An isoleucine on a strand of phosphoglycerate mutase from Bacillales gives this target site its character: it offers a binder both a hydrophobic side chain and a backbone open to hydrogen bonding. All structures and binding outcomes here are computational judgments from a modelled interface, not measurements.

Target sequence: MNPSLLDSLRQGGYILYVRHGEATAGEDQPNLELGDCSTQRNLSGEGRRQAEAFGEAIRRLHIPVQSPVLAGPLCRTRETAELAFGEENVQIDPFWIRIYRLSGDVTPSEREAALAALTSILEKTPPLGTNQVIVAHSFPKGVGLDEIPNLGTVVVKPKGQGRGYEVAGRISLAELLSAR

Starting design, a 76-residue minibinder: QAFPFESERAVRLREELYRYIQEFQRAYRRSKDRERKRRLLNMYVETYLVAEDPNASEEELERMAARAAEAVGALN

Here is the predicted structure of the unmutated complex.
Amino acid sequence: MNPSLLDSLRQGGYILYVRHGEATAGEDQPNLELGDCSTQRNLSGEGRRQAEAFGEAIRRLHIPVQSPVLAGPLCRTRETAELAFGEENVQIDPFWIRIYRLSGDVTPSEREAALAALTSILEKTPPLGTNQVIVAHSFPKGVGLDEIPNLGTVVVKPKGQGRGYEVAGRISLAELLSAR
Amino acid sequence: QAFPFESERAVRLREELYRYIQEFQRAYRRSKDRERKRRLLNMYVETYLVAEDPNASEEELERMAARAAEAVGALN
Repeated sequence: MNPSLLDSLRQGGYILYVRHGEATAGEDQPNLELGDCSTQRNLSGEGRRQAEAFGEAIRRLHIPVQSPVLAGPLCRTRETAELAFGEENVQIDPFWIRIYRLSGDVTPSEREAALAALTSILEKTPPLGTNQVIVAHSFPKGVGLDEIPNLGTVVVKPKGQGRGYEVAGRISLAELLSAR
Repeated sequence: QAFPFESERAVRLREELYRYIQEFQRAYRRSKDRERKRRLLNMYVETYLVAEDPNASEEELERMAARAAEAVGALN
């Protein structure tokens, strides 16, 4: 990982957008129920280890993380955040179901509204000296923050409400684990 | 969240829905019962999706508010 980026993360001011860990093969059931993990694609054993390793690396590298960490309501996003940071430090943010739906059957109007709302979220600067972690989903190719590997991080620099944001970097889990 | 060209009643209903969302979030975090957490998560997300839908009719807002109010009442 770039040492300059790591130093910047230690100072804070970023949103760390993280894709959930590896999930089992297959698909969420057509009758998906958010409160019922048996209807969903769940984290694999490796996905759970990835989530734990991610949280350990963040702590080892002294990257400040605002509590609570935000997670989407699907079991795999919630559990990734809980395994990395502890259940008591995780808050579910229902917005992220709208990002989940981008890979499915949404109208152009729904897609536009979801992406506009995403932009508004990513423009908000975290409190001084910390980073805001969000655990959610990858995007369709060329959409939003683009495709993200499992436990991959998009480092977002908010510019302020109405002023946009920048992608300051992308960090794979492997890069994070190998950093000093 | 305010949407342009909405009636005053629709605005108040959305504000009411956001208050219920906070109740569901709090109850979800405090609960240790798996089935209760499951029901609370469903209400939390469903109420949120209606409250955030710019195309929700006043009738849809009223129905969601009534369902959410009943669910919040059952928390006590």

That isoleucine is target I92. In the starting design, the binder's first helix meets target V90, Q91 and I92, while its second runs from the loop around target L34 to the helix carrying P94, F95, I97 and R98. Changes are always to the binder, and each variant is built on and compared with the reference, the best design so far.

## Variant 1: Y28F + Y44K

As long as Y28F + Y44K is included, the binder is predicted to fall far short of the reference. Both tyrosines lie against target I92, and Y44 also hydrogen bonds to its backbone and touches target P94. The variant cannot be placed reliably. A charged lysine may suit this hydrophobic patch poorly, though Y28F could contribute.

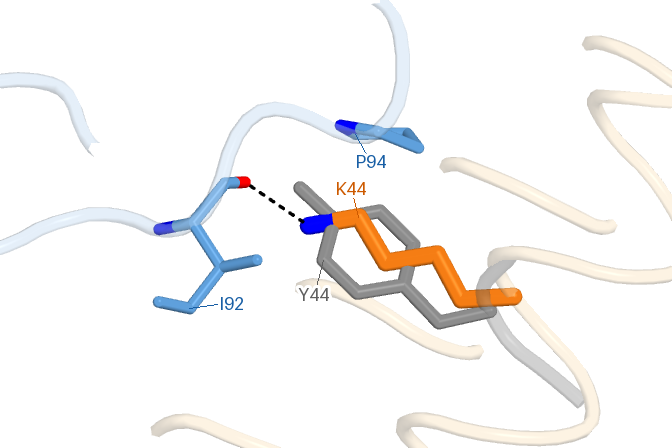
Y44K beside target I92 and P94, with the old side chain gray, the new one orange and target residues blue. The close-ups each come from a single predicted structure, whose polar contacts are dashed; only those that persist from model to model count as bonds in the text.

## Variant 2: Y44F + Y48I

What Y44F + Y48I does to predicted binding is weaken it sharply. Phenylalanine lacks the hydroxyl for bonding to the target I92 backbone, and isoleucine replaces a ring resting on target P94 and F95. No dependable binding mode emerges, so the two effects cannot be separated.

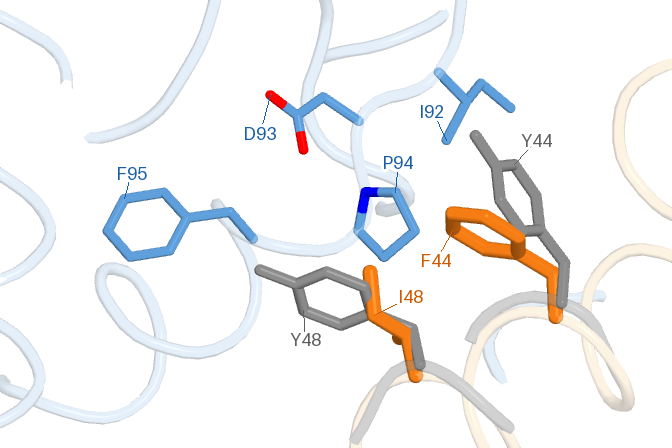
Y44F + Y48I laid onto the earlier design's pose, with target I92, D93, P94 and F95.

## Variant 3: R29Q + E52S

With R29Q + E52S, the modelled association with the target seems to improve, and both changes enter the reference. Binder Q29 keeps the arginine's hydrogen bond to the target V90 backbone, and S52, like the glutamate, only grazes target R98. These unchanged contacts do not explain the gain.

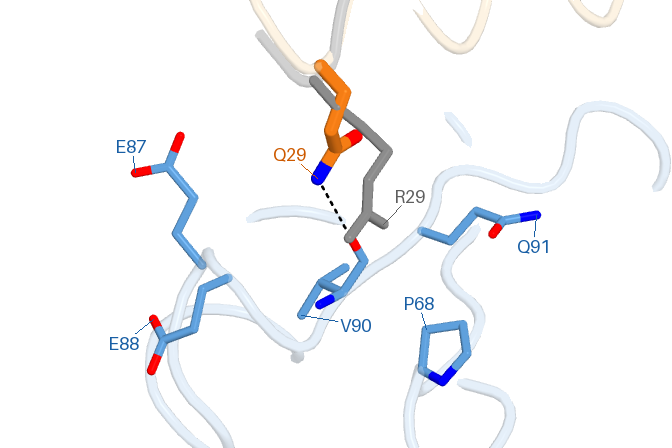
R29Q near target E87, E88, V90 and Q91.

## Variant 4: S31E + Y44M

As long as S31E + Y44M is included, the binder is expected to outbind the reference, so both changes carry forward. Loop position 31 has no lasting target contact either way. M44 gives up the backbone hydrogen bond to target I92 but still covers I92 and P94.

Binder Q25 now bonds to that backbone, Y28 bonds to target R78, and Q29 switches from the backbone of target V90 to that of E88. Binder L49 leaves target I97 and R98. A flexible methionine may let the first helix settle more favorably.

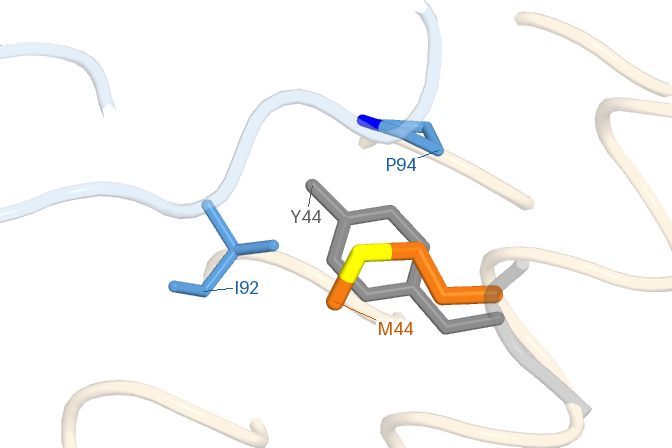
Y44M beside target I92 and P94.

## Variant 5: E6D + Q25N

E6D + Q25N leaves computed binding about as it is, and the reference stays. Loop position 6 does not engage the target steadily. The shorter N25 loses packing against target Q91 but keeps the bond to the I92 backbone, suggesting that either amide serves. Binder L41 also loses touch with target P73.

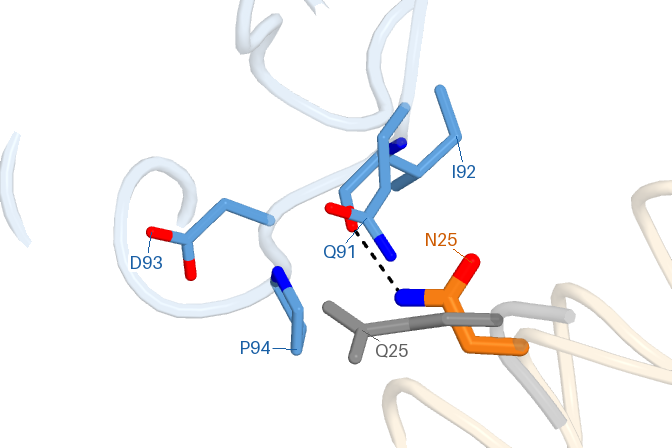
Q25N with target Q91, I92, D93 and P94.

## Variant 6: L41M + Y48N

With L41M + Y48N, the predicted association seems to deteriorate greatly. On the second helix, M41 adds target G35 and I92 to the leucine's contacts with L34 and P73. N48 reaches only target P94, whereas tyrosine also covers F95 and R98 and hydrogen bonds to R98. Losing the ring is a plausible cause, although links to target E87 and E88 disappear too.

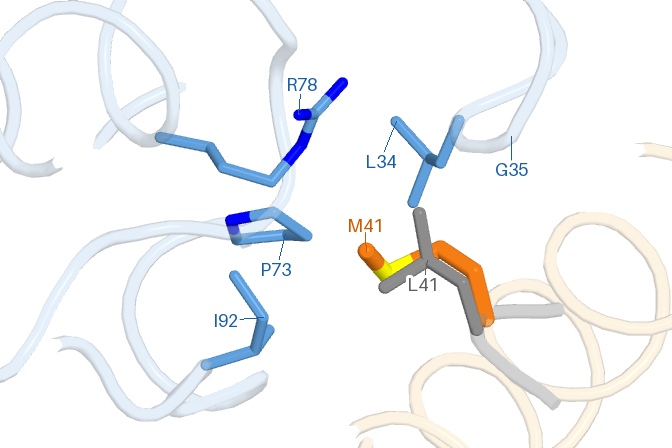
L41M among target L34, G35, P73, R78 and I92.

## Variant 7: Q1S + Q25Y

As long as Q1S + Q25Y is included, the binder is predicted to underperform the reference. Position 1 makes no stable contact in either form. Y25 retains the glutamine's contacts and adds packing on target I92, but binder Y28, Q29 and K37 lose their polar links to target R78, E88 and E87. The larger ring may shift how the binder sits.

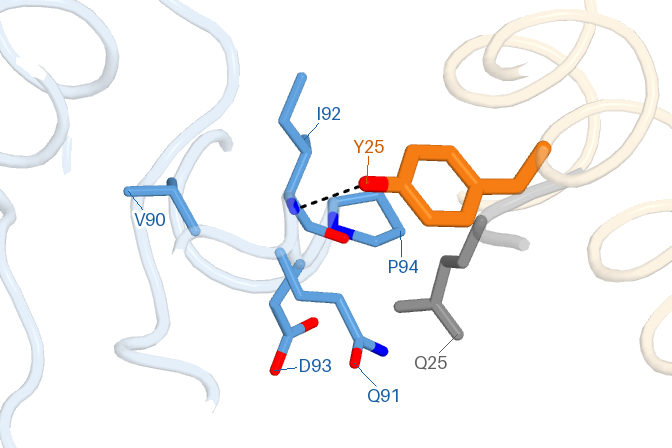
Q25Y alongside target V90 through P94.

## Variant 8: R38M + N42Y

What R38M + N42Y does to modelled binding is weaken it. Binder R38 lies over G35 and D36 in an acidic target loop, while methionine contacts target G35 and R78. Y42 loses the asparagine's light touch on target L34 and G35. Bulky, less polar side chains may fit this loop poorly, but neither change is isolated.

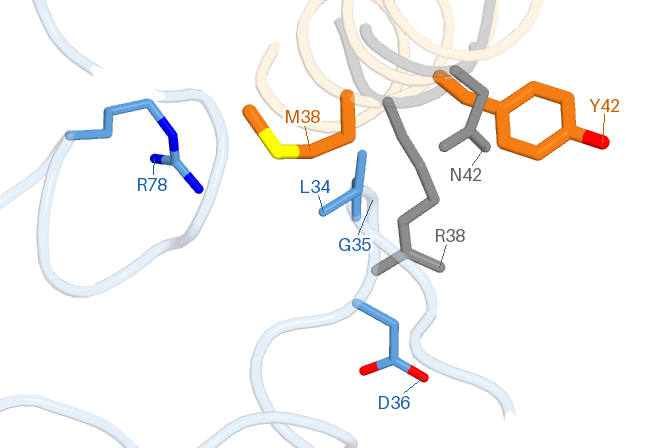
R38M + N42Y near target L34, G35, D36 and R78.

## Variant 9: R38F + L41Y + M44L + S52D

With R38F + L41Y + M44L + S52D, the computed association seems to deteriorate severely. In the reference, these second-helix positions span the target from L34, G35 and D36 past I92 and P94 to the edge of R98. The new rings may crowd the loop end, but without a trustworthy pose the cause stays open.

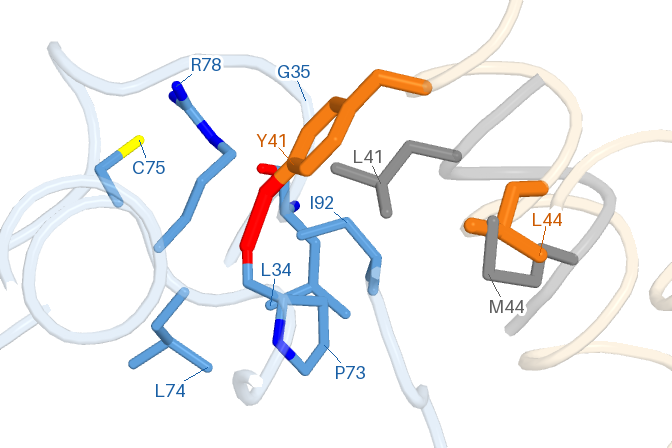
L41Y + M44L with target L34, G35, P73, R78 and I92.

## Variant 10: R36K + S52Y

A binder carrying R36K + S52Y is expected to trail the reference. Binder position 36 has no persistent contact before or after, and Y52 loses the serine's marginal contact with target R98. Binder L41 gains packing on target I92. Such small differences leave the decline unexplained.

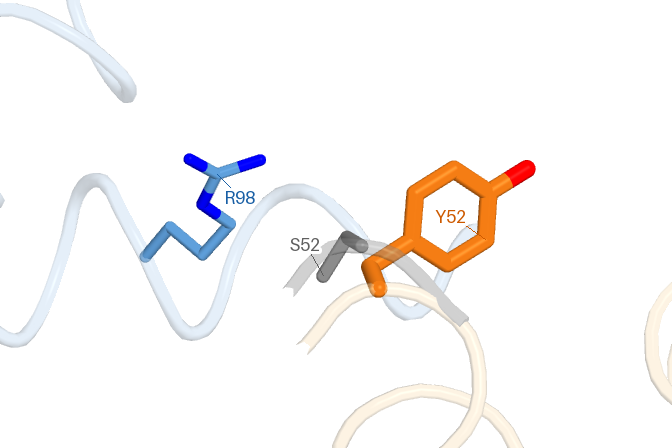
S52Y near target R98.

## Variant 11: Q25L + Y48W

What Q25L + Y48W does to predicted binding is weaken it greatly. L25 still touches target Q91, and W48 still covers target P94, F95 and R98, but the hydrogen bonds from these positions to the I92 backbone and R98 are gone. Binder S52 picks up a bond to R98, while Y28 and Q29 lose theirs to target R78 and E88. Similar packing apparently cannot compensate for the lost amide, the larger ring or both.

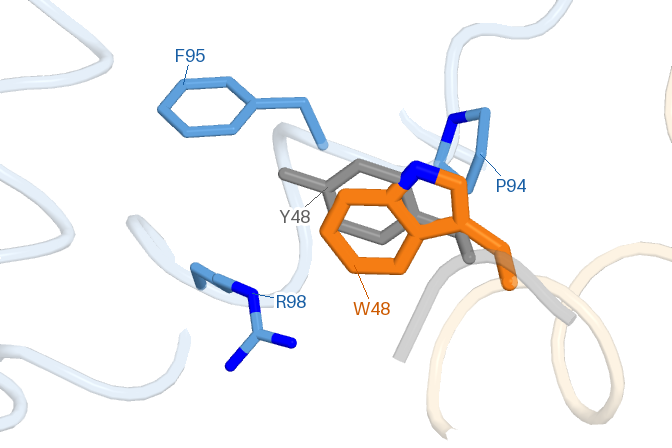
Y48W with target P94, F95 and R98.

## Variant 12: Y28R + N42D

With Y28R + N42D, the modelled association seems to deteriorate. Binder Y28 rests against target I92 and R78 and hydrogen bonds to the latter. Arginine instead brings a positive charge close to R78. Repulsion and lost packing probably outweigh the new bond from D42 to the target G35 backbone.

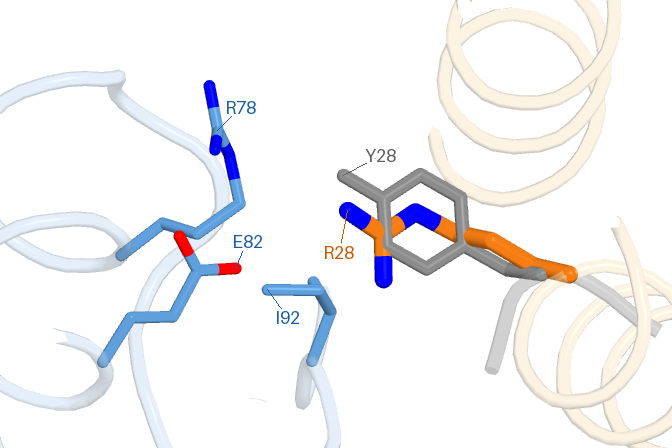
Y28R near target R78, E82 and I92.

## Variant 13: M44L + Y48H

As long as M44L + Y48H is included, the binder is predicted to bind less well than the reference. L44 keeps target P94 but loses I92, perhaps because branched leucine lacks methionine's reach. H48 keeps target P94 and F95 but loses R98. Polar links to target R78, E87 and E88 also drop out, and either change could be responsible.

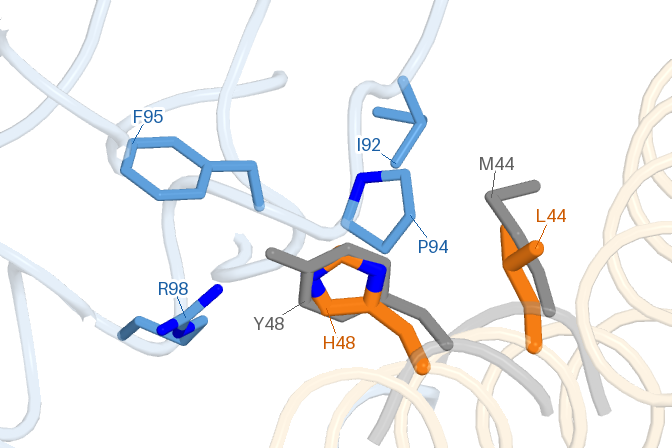
M44L + Y48H with target I92, P94, F95 and R98.

## Variant 14: Q25M + R38Y

Q25M + R38Y weakens computed binding. M25 lies against target Q91 and P94 but cannot supply the amide's hydrogen bond to the I92 backbone. Y38 keeps target G35 and loses D36. As with Q25L, the missing backbone bond is a reasonable suspect, though the ring at 38 may share the blame.

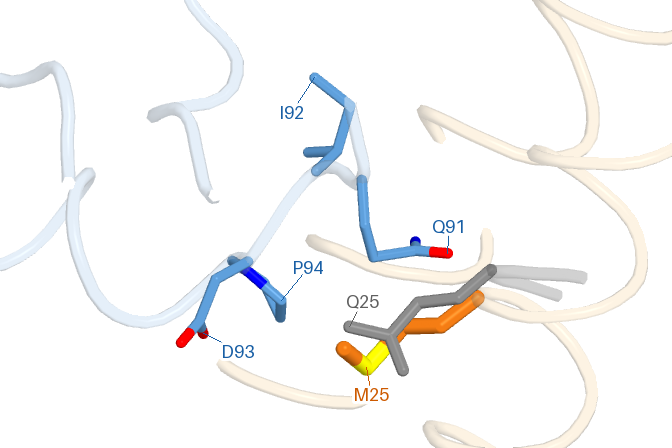
Q25M with target Q91, I92, D93 and P94.

## Variant 15: Q25N + Y48H + N55D + A74E

With Q25N + Y48H + N55D + A74E, the predicted association seems to improve, and all four changes enter the reference. N25 preserves the bond to the target I92 backbone. H48 covers target P94, F95 and R98, without tyrosine's hydrogen bond. Loop position 55, previously unengaged, now bonds to target S109, while position 74 on the third helix still has no steady contact.

Binder V45 and L49 gain target I97, and S52 settles against R98, as links to target R78, E87 and E88 lapse. A closer fit to the target's helices may explain the gain, but no single change can claim it.

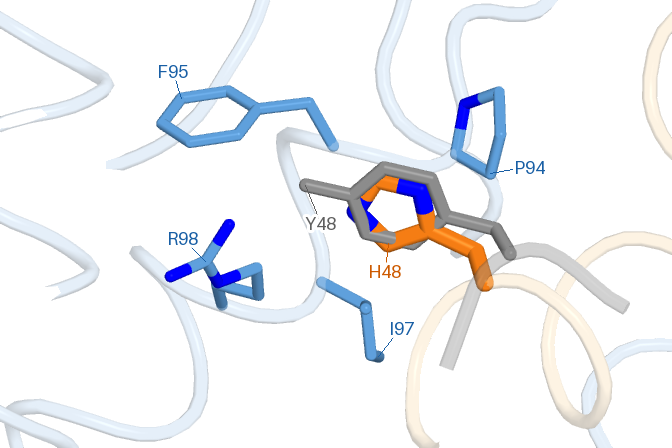
Y48H with target P94, F95, I97 and R98.

## Variant 16: R38A + H48Y

As long as R38A + H48Y is included, the binder is expected to track the reference closely, and neither change is kept. A38 still touches target G35 but loses the bond to its backbone and the contact with D36. Y48 adds packing on target I97 and a bond to R98, while binder D53 comes near the like-charged target E110. Either both changes are tolerated or their effects cancel.

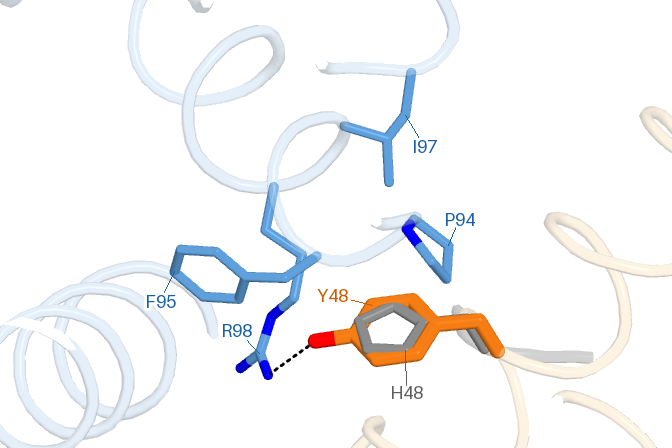
H48Y with target P94, F95, I97 and R98.

## Variant 17: Y28R + N42K + V45A + D55L

What Y28R + N42K + V45A + D55L does to modelled binding is weaken it drastically. In the reference, Y28 covers target I92, N42 brushes the loop at target E33 to G35, V45 meets target L34, P73 and I97, and D55 bonds to target S109. The variant has no reliable placement. Reduced hydrophobic packing, a lost hydrogen bond and positive charge near target R78 could all contribute.

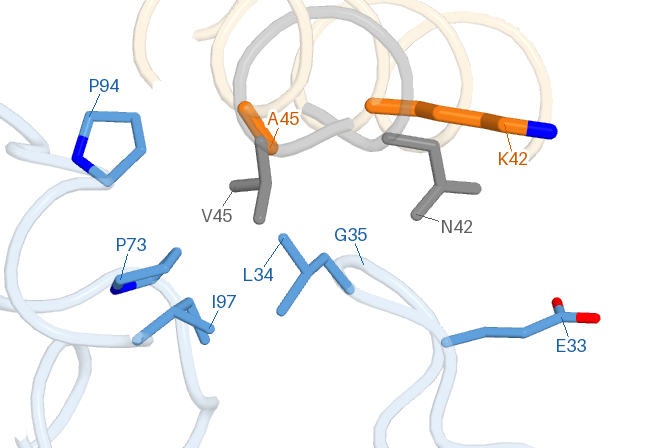
N42K + V45A among target E33, L34, G35, P73, P94 and I97.

## The final design and the target's preferences

The best design is variant 15, predicted to bind far better than the start. It carries Q25N + R29Q + S31E + Y44M + Y48H + E52S + N55D + A74E.

Final sequence: QAFPFESERAVRLREELYRYIQEFNRAYQREKDRERKRRLLNMMVETHLVASDPDASEEELERMAARAAEAVGELN

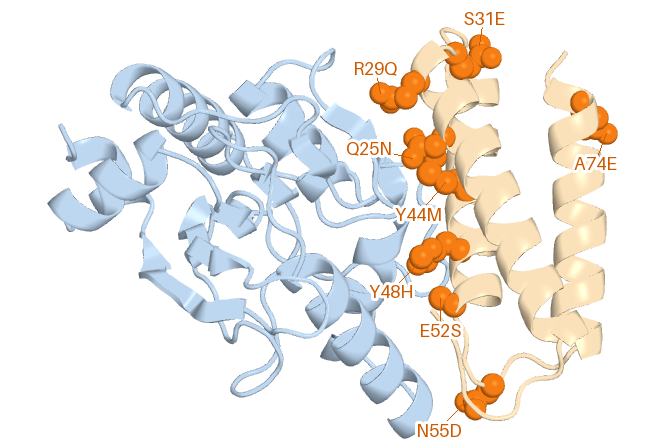
The final complex, with the target pale blue, the binder pale orange and side chains that differ from the start as orange spheres.

Because the changes come in groups, preferences at single positions are inferences. Along the target strand, the predictions favor an amide at binder position 25 to bond with the I92 backbone, tyrosine at 28 against the I92 side chain, and glutamine at 29 beside the V90 backbone.

On the binder's second helix, they favor a hydrophobic face of L41, M44, V45 and L49 across target L34, P73, P94 and I97, with histidine or tyrosine at 48 over target P94, F95 and R98. At the edges, the best modelled design has a small serine at 52, aspartate at 55 bonding to target S109, and arginine at 38 on the acidic loop, where alanine may also serve.

The predictions disfavor variants with hydrophobic or aromatic residues at 25, large hydrophobic or aromatic ones at 38, positive charge at 28 or 44, or isoleucine, asparagine or tryptophan at 48. Even conservative changes on the hydrophobic face, such as L41M and M44L, appear only in variants with weaker predicted binding.